The surface this binder covered was built mostly from loops and short stretches of strand, with a small helix at one edge. It offered exposed leucines, valines and prolines for nonpolar side chains to settle against, and an arginine and a glutamate for charged ones to pair with. It belonged to deoxyuridine 5'-triphosphate nucleotidohydrolase from Cereibacter sphaeroides, an enzyme that breaks down dUTP and so helps keep uracil out of DNA.

The target sequence was: MRPVVRVIREDWADAALPLPSYETAGAAGADLRANLPPESRAEGLVLAPLGRVLVPTGLRIEIPEGFEVQIRPRSGLALKHGISLPNSPGTIDSDYRGPLGVILVNLGAEPFRVAHGDRIAQMVVAPVVQAGFELVEGLGATARGAGGFGSTGTA

The starting design, an 84-residue minibinder, was: GETVGDFALELAEYYREEDPGLSEVEALANAAREMVDLLDENGISPPVVNPSPEEIEQGRQLYKQLIEQLRERRRIERERRARQ

A model of the two together, with the target as the first chain:
Amino acid sequence: MRPVVRVIREDWADAALPLPSYETAGAAGADLRANLPPESRAEGLVLAPLGRVLVPTGLRIEIPEGFEVQIRPRSGLALKHGISLPNSPGTIDSDYRGPLGVILVNLGAEPFRVAHGDRIAQMVVAPVVQAGFELVEGLGATARGAGGFGSTGTA
Amino acid sequence: GETVGDFALELAEYYREEDPGLSEVEALANAAREMVDLLDENGISPPVVNPSPEEIEQGRQLYKQLIEQLRERRRIERERRARQ
Repeated sequence: MRPVVRVIREDWADAALPLPSYETAGAAGADLRANLPPESRAEGLVLAPLGRVLVPTGLRIEIPEGFEVQIRPRSGLALKHGISLPNSPGTIDSDYRGPLGVILVNLGAEPFRVAHGDRIAQMVVAPVVQAGFELVEGLGATARGAGGFGSTGTA
Repeated sequence: GETVGDFALELAEYYREEDPGLSEVEALANAAREMVDLLDENGISPPVVNPSPEEIEQGRQLYKQLIEQLRERRRIERERRARQ
């Protein structure tokens, strides 16, 4: 079953920019675009070497339960300008409703401009499973279980 | 010309030597994290967004300092491994 991510544009966002989309039928991630505040649209956001910025997408999203969204770098930006996401993969849980932004860092020696509408990251929608945890006094013995729990007195 | 940050690629290649299963993009993310962590550890504030020409030059100088420090870390580690 294909999950559906519900999307709202922020009031200030440029509604002419396309929603996230997959470039090909086999793409693992949908492209996210910079949706800059009106005052920044003409000039963009210039990142000095080692500069960091939170780039708005102009979106809020609702992720269906059982899924997460991971924000990943675009290889073209990384290869072309040394632009990366310092906290990649950024995980967005299904209960988050705040603004969707992308943190970029310029790892190059020259300034880099983020233009309004630029594709700045990929959004990967992935299923998530929460485990149960059971406290036990000992684990099943194996050869690799050298010393076991008894050797530290914690069984 | 080449527009990729040359050292970021160099650092990413080190990560891929340590873990051949990493993609190039994943290795660059690791490099970014290490570079940012080093700036934070040293109390170095990154230049502001939309910098003046002076701020751009300050960023280049910080970049050079960071690069030399990271290259020295890698040289020391390679020498340590070679002596094992």

The binder met the target mainly through its second and third helices and the long loop between them. Each new design was made from the best one so far, the baseline, and compared with it. Every structure and binding effect here was computed, not measured.

The first design changed binder Gly5 to Phe and Leu38 to Ala. Gly5, in the loop at the N-terminus, had grazed the target's Gly82, Leu107 and Gly108, while Leu38, in the second helix, had no lasting contact with the target. Predicted binding was reduced, and both changes were dropped. The binder could no longer be placed reliably. A phenyl ring may have been too much for a spot that had held no side chain, but this design alone could not assign the blame.

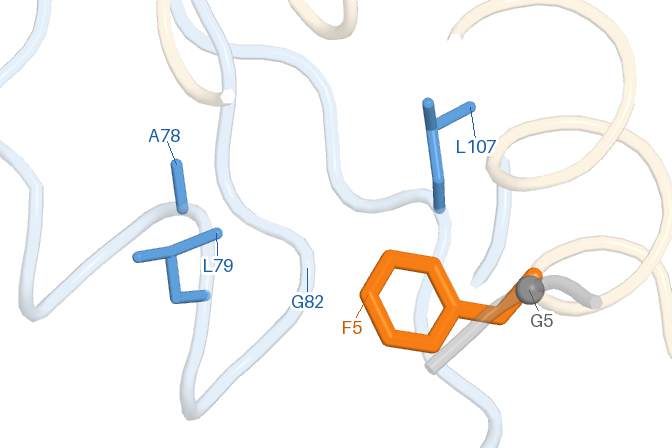
Binder Gly5 to Phe, with the old binder overlaid on the new pose, the old residue in gray, the new one in orange, and target Ala78, Leu79, Gly82 and Leu107 in blue. Each close-up shows one of several predicted models, with close polar atoms joined by dashes; a bond that most other predictions lack is treated as absent in the text.

In the binder's third helix, Tyr63 to Ile replaced a ring that had rested against the target's Leu50, Gly108 and Ala109. This design underperformed in silico and gave no dependable picture of the complex. A flat, long-reaching ring suits a surface of glycine and alanine, where the backbone lies exposed, and the shorter, branched isoleucine probably could not cover the same ground.

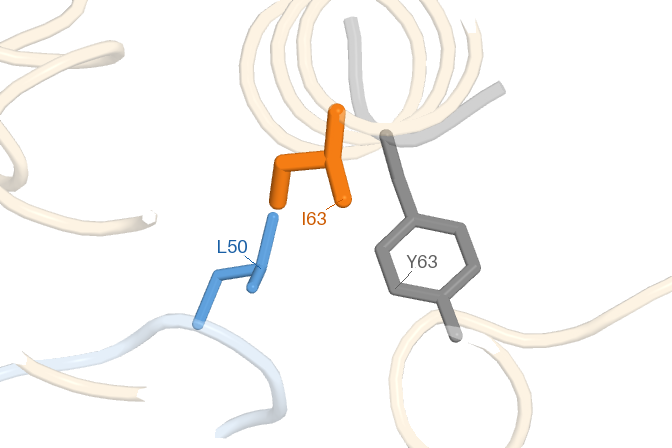
Binder Tyr63 to Ile beside target Leu50, with the old binder overlaid on the new pose.

The next design paired Gly5 to Asn with Leu62 to Trp. The glycine had been lightly touching target Gly82, Leu107 and Gly108, and Leu62, in the binder's third helix, had leaned on target Leu50. Predicted binding improved, and the pair entered the baseline. Asn5 brushed the target's Leu79, Gly82 and Gly108, and Trp62 only skimmed its Leu50. Farther off, binder Val48 gained contact with target Gly51 and Arg52. The benefit may have come from this reseating of the long loop, and it could not be credited to either change alone.

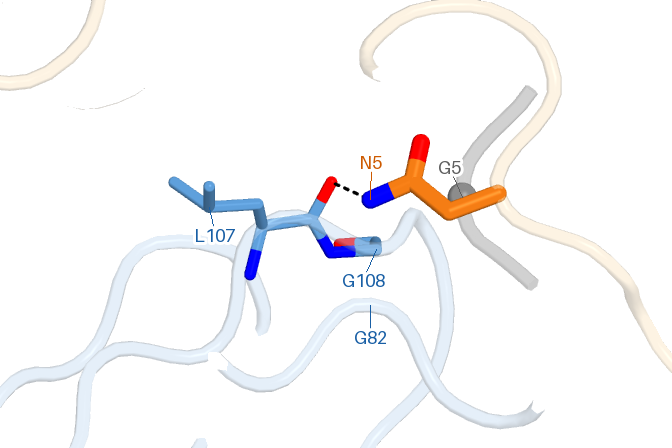
Binder Gly5 to Asn near target Gly82, Leu107 and Gly108.

Gly59 to Tyr altered a point on the binder's third helix that had just reached the target's Pro49 and Leu50. Predicted binding was sharply reduced, and the modelled arrangement was too uncertain to read. Glycine is usually a poor helix former, but it lets a helix pass very close to another surface. Here a tyrosine probably had no room.

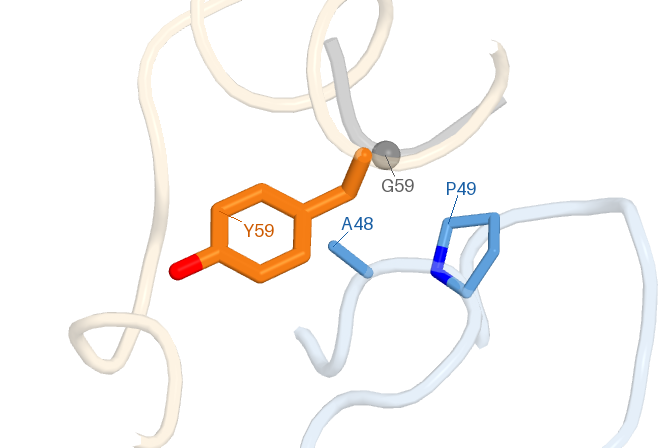
Binder Gly59 to Tyr beside target Ala48 and Pro49.

Another design combined Gly59 to Gln, at the same spot by target Pro49 and Leu50, with Gln65 to Phe, at a third-helix position that had made no consistent target contact. It underperformed the baseline in silico by a wide margin, again without a trustworthy placement. Phe65 could have contributed, but the simplest reading of both designs was that position 59 had little space for a large side chain, whether rigid or flexible.

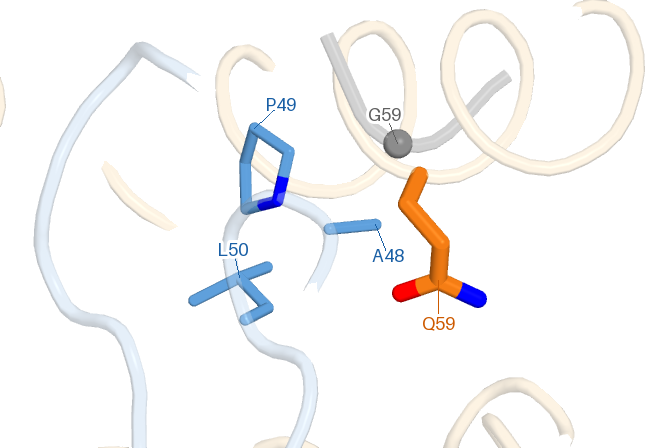
Binder Gly59 to Gln beside target Ala48, Pro49 and Leu50.

In the binder's long loop, Pro51 had nestled against the target's Val46 and Ala48. Changing Pro51 to Trp greatly reduced predicted binding and left the binder's position unresolved. Proline offers a compact nonpolar surface and also restricts the backbone. Tryptophan likely lost both the close fit and the stiffening of the loop.

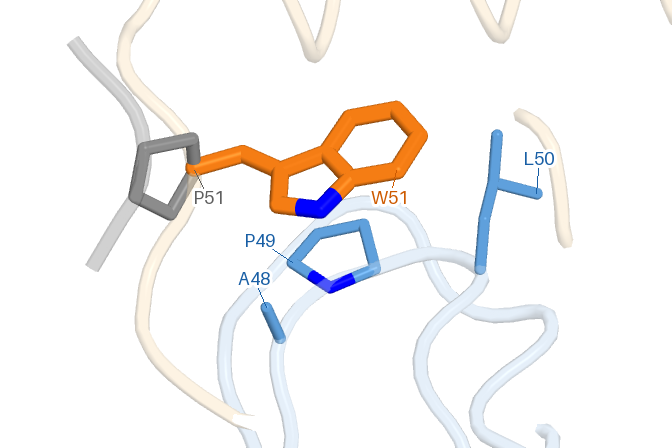
Binder Pro51 to Trp near target Ala48, Pro49 and Leu50, with the old binder overlaid on the new pose.

Arg60 to Asn changed a residue in the binder's third helix that had formed a salt bridge with target Glu110. The result was a large reduction in predicted binding. Asn60 lay against target Pro49 and hydrogen-bonded to the backbone of target Ala109, but the salt bridge was gone. Binder Val48 also lost target Gly51 and Arg52, and binder Tyr63 lost target Gly108. New contacts elsewhere, including a salt bridge from binder Glu26 to target Arg72, did not make up the difference. Arginine's reach and positive charge seemed to help hold this part of the binder in register.

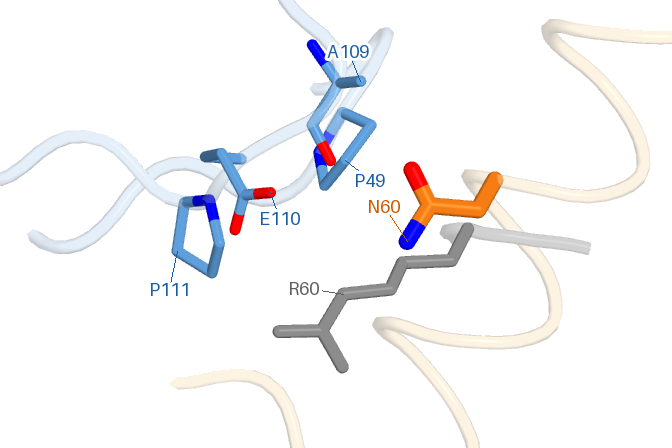
Binder Arg60 to Asn among target Pro49, Ala109, Glu110 and Pro111.

Asn5 to Glu put a negative charge in the binder's N-terminal loop, where asparagine had made glancing contact with target Leu79, Gly82 and Gly108. Predicted binding was essentially unchanged, so Asn5 stayed. Glu5 grazed only target Leu79, while binder Val4 met target Gly82 and Leu107 and binder Glu26 paired with target Arg72. The position appeared loosely enough engaged to take either polar side chain.

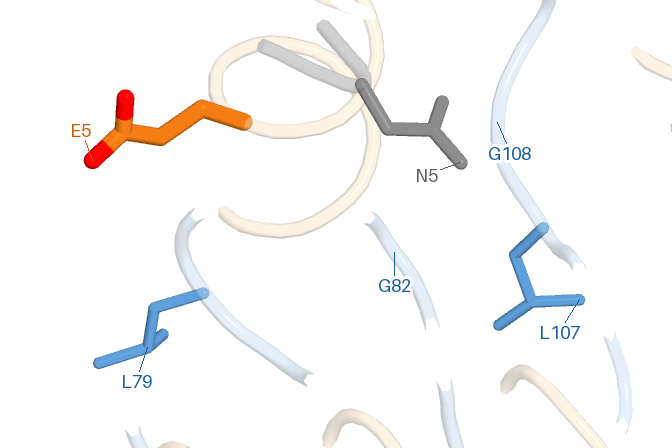
Binder Asn5 to Glu near target Leu79, Gly82, Leu107 and Gly108.

Leu38 to Ala was then tried alone, at the second-helix position that had no steady partner on the target. This design outperformed the baseline in silico and replaced it. Ala38 stayed out of the interface too, so the contacts did not explain the gain. Alanine favors helices, and an effect on the binder's own fold was one possibility. The result also pointed to Phe5 as the likelier problem in the first design, although the surrounding sequence had since changed.

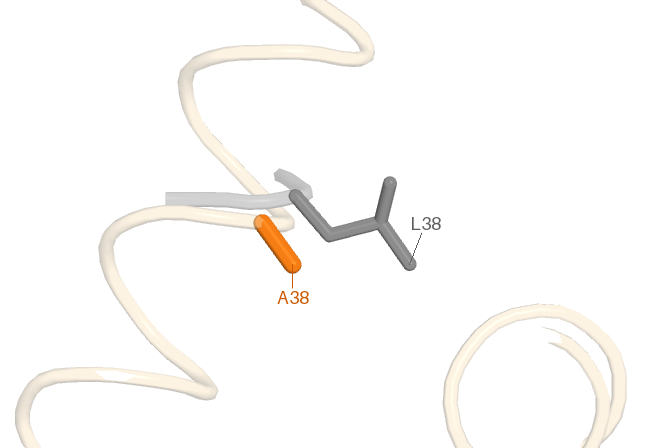
Binder Leu38 to Ala, with no target residue near enough to be drawn.

Trp62 to Phe put a smaller ring at the third-helix position where tryptophan had skimmed target Leu50. It left predicted binding about where it was, and Trp62 was kept. Phe62 touched the same leucine just as lightly. Binder Val4 picked up contacts with target His81, Ala109 and Glu110, while binder Val25 lost target Pro73. Tryptophan's extra bulk apparently mattered little for so faint a contact.

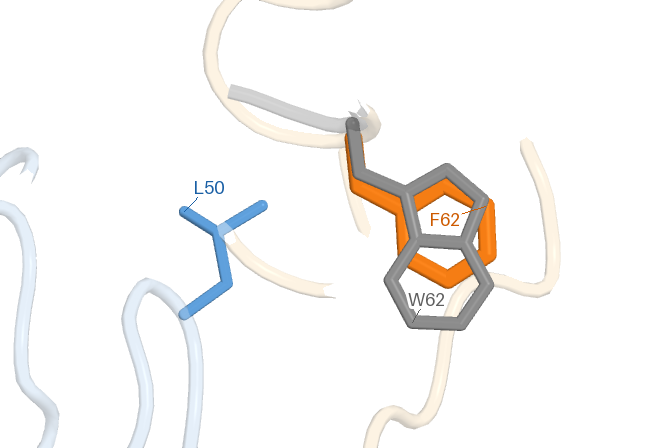
Binder Trp62 to Phe beside target Leu50.

In the binder's second helix, Leu39 had pressed against target Leu50, and Leu39 to Ile kept its size while moving the branch closer to the backbone. Predicted binding improved, and the change was carried forward. Ile39 still met target Leu50, now joined by binder Ile44. Binder Leu28 gained target Ala78, binder Val36 traded target Val105 for Pro86, and binder Val25 let go of target Pro73. The new shape may have let the helix and the loop after it settle more snugly around the exposed leucine.

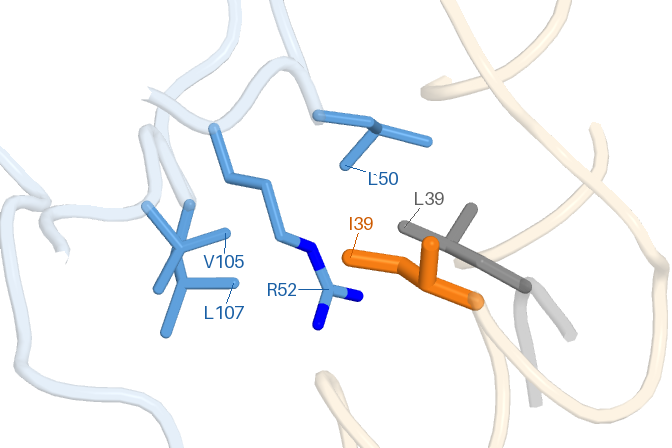
Binder Leu39 to Ile among target Leu50, Arg52, Val105 and Leu107.

Arg60 to Glu reversed the charge of the binder residue that had paired with target Glu110. In silico, it underperformed. Glu60 rested on target Pro49 without a salt bridge, binder Glu2 came near the like-charged target Glu110, and binder Leu28 and Val36 lost target Ala78 and Pro86, respectively. Both replacements for Arg60 had removed the ion pair, making that the likely shared cause. Repulsion could not be the whole story, since neutral asparagine had suffered the larger drop against its own baseline.

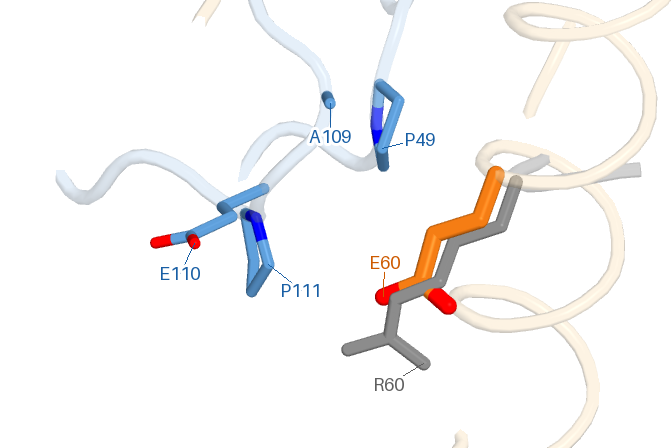
Binder Arg60 to Glu among target Pro49, Ala109, Glu110 and Pro111.

Leu28 to Trp enlarged a second-helix residue that had sat against Ala78 and Leu79 in the target's small helix. Predicted binding was reduced. Trp28 kept target Ala78, reached target Gly82 and hydrogen-bonded to target Ser84, but it gave up target Leu79, and binder Val48 came away from target Arg52. The leucine-to-leucine fit was probably worth more than the new hydrogen bond, and the larger ring may have nudged the rest of the binder.

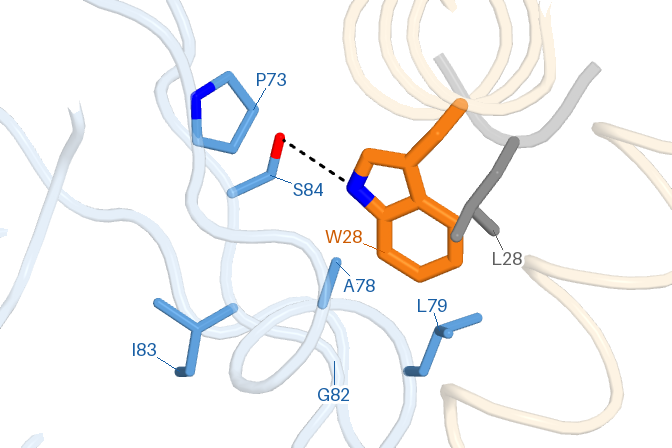
Binder Leu28 to Trp with nearby target residues including Ala78, Leu79, Gly82 and Ser84.

From the binder's third helix, Leu66 had been another of the side chains surrounding target Leu50. With Leu66 to Tyr, the design underperformed heavily in silico, and no reliable complex emerged. A longer, rigid side chain with a polar tip likely did not fit the nonpolar pocket that the binder formed around that leucine.

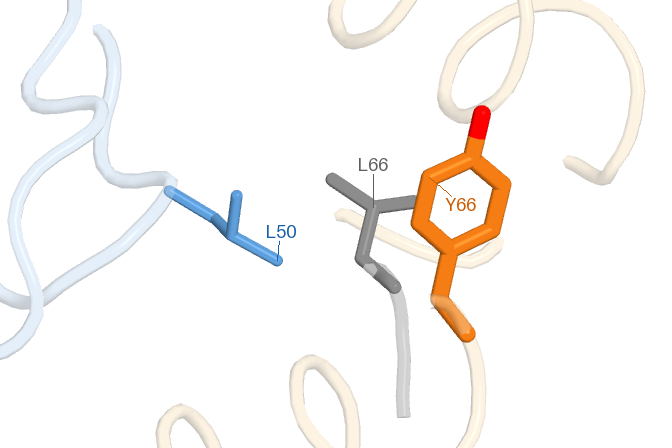
Binder Leu66 to Tyr beside target Leu50.

Val48 to Leu added a carbon to a residue in the binder's long loop that had lain along target Arg52 and Val53. The change reduced predicted binding. Leu48 held no stable contact with the target, and binder Leu28 lost target Ala78 and Leu79. The binder's N-terminus gained a salt bridge to target Lys80 and backbone hydrogen bonds to target Lys80 and His81, without making up for those losses. Valine is compact and prefers an extended backbone, which may have suited a loop running beside a target strand.

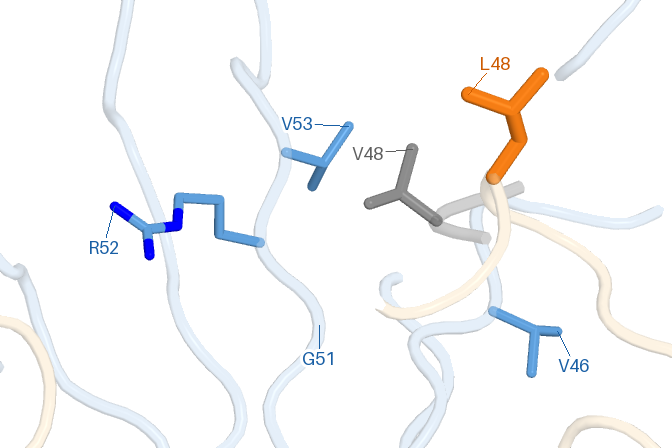
Binder Val48 to Leu near target Val46, Gly51, Arg52 and Val53.

The best design overall carried Gly5 to Asn, Leu38 to Ala, Leu39 to Ile and Leu62 to Trp. It far outperformed the starting design in silico, though its interface was predicted with only moderate confidence.

Its sequence was: GETVNDFALELAEYYREEDPGLSEVEALANAAREMVDAIDENGISPPVVNPSPEEIEQGRQWYKQLIEQLRERRRIERERRARQ

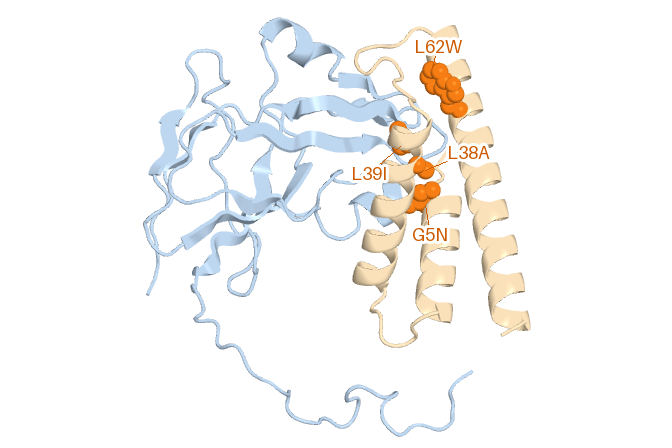
The whole final complex, with the target in pale blue, the binder in pale orange, and the side chains that differ from the start as orange spheres.

The predictions favored a binder that enclosed target Leu50 in closely fitted, largely nonpolar side chains: isoleucine at position 39, a tyrosine ring at 63 and leucine at 66, supported by binder Ile44 and Pro46. Beside that pocket, they favored glycine at 59 and arginine at 60 to pair with target Glu110. Compact residues did best in the binder's long loop, with Val48 against target Arg52 and Val53, and Pro51 against target Val46 and Ala48. Leucine at 28 suited the target's small helix. Binder Met35, Val36 and Ile56 added nonpolar contacts, and binder Asp40 formed a salt bridge with target Arg52, but these were never varied.

There was more freedom at the margins, where position 5 accepted asparagine or glutamate, 62 accepted tryptophan or phenylalanine, and 38, outside the interface, did better as alanine. The predictions argued against removing the charge at 60, trading the ring at 63 for isoleucine, or adding bulk at 28, 48, 51, 59 or 66. On this surface, they favored a side chain that matched the available space over a larger one.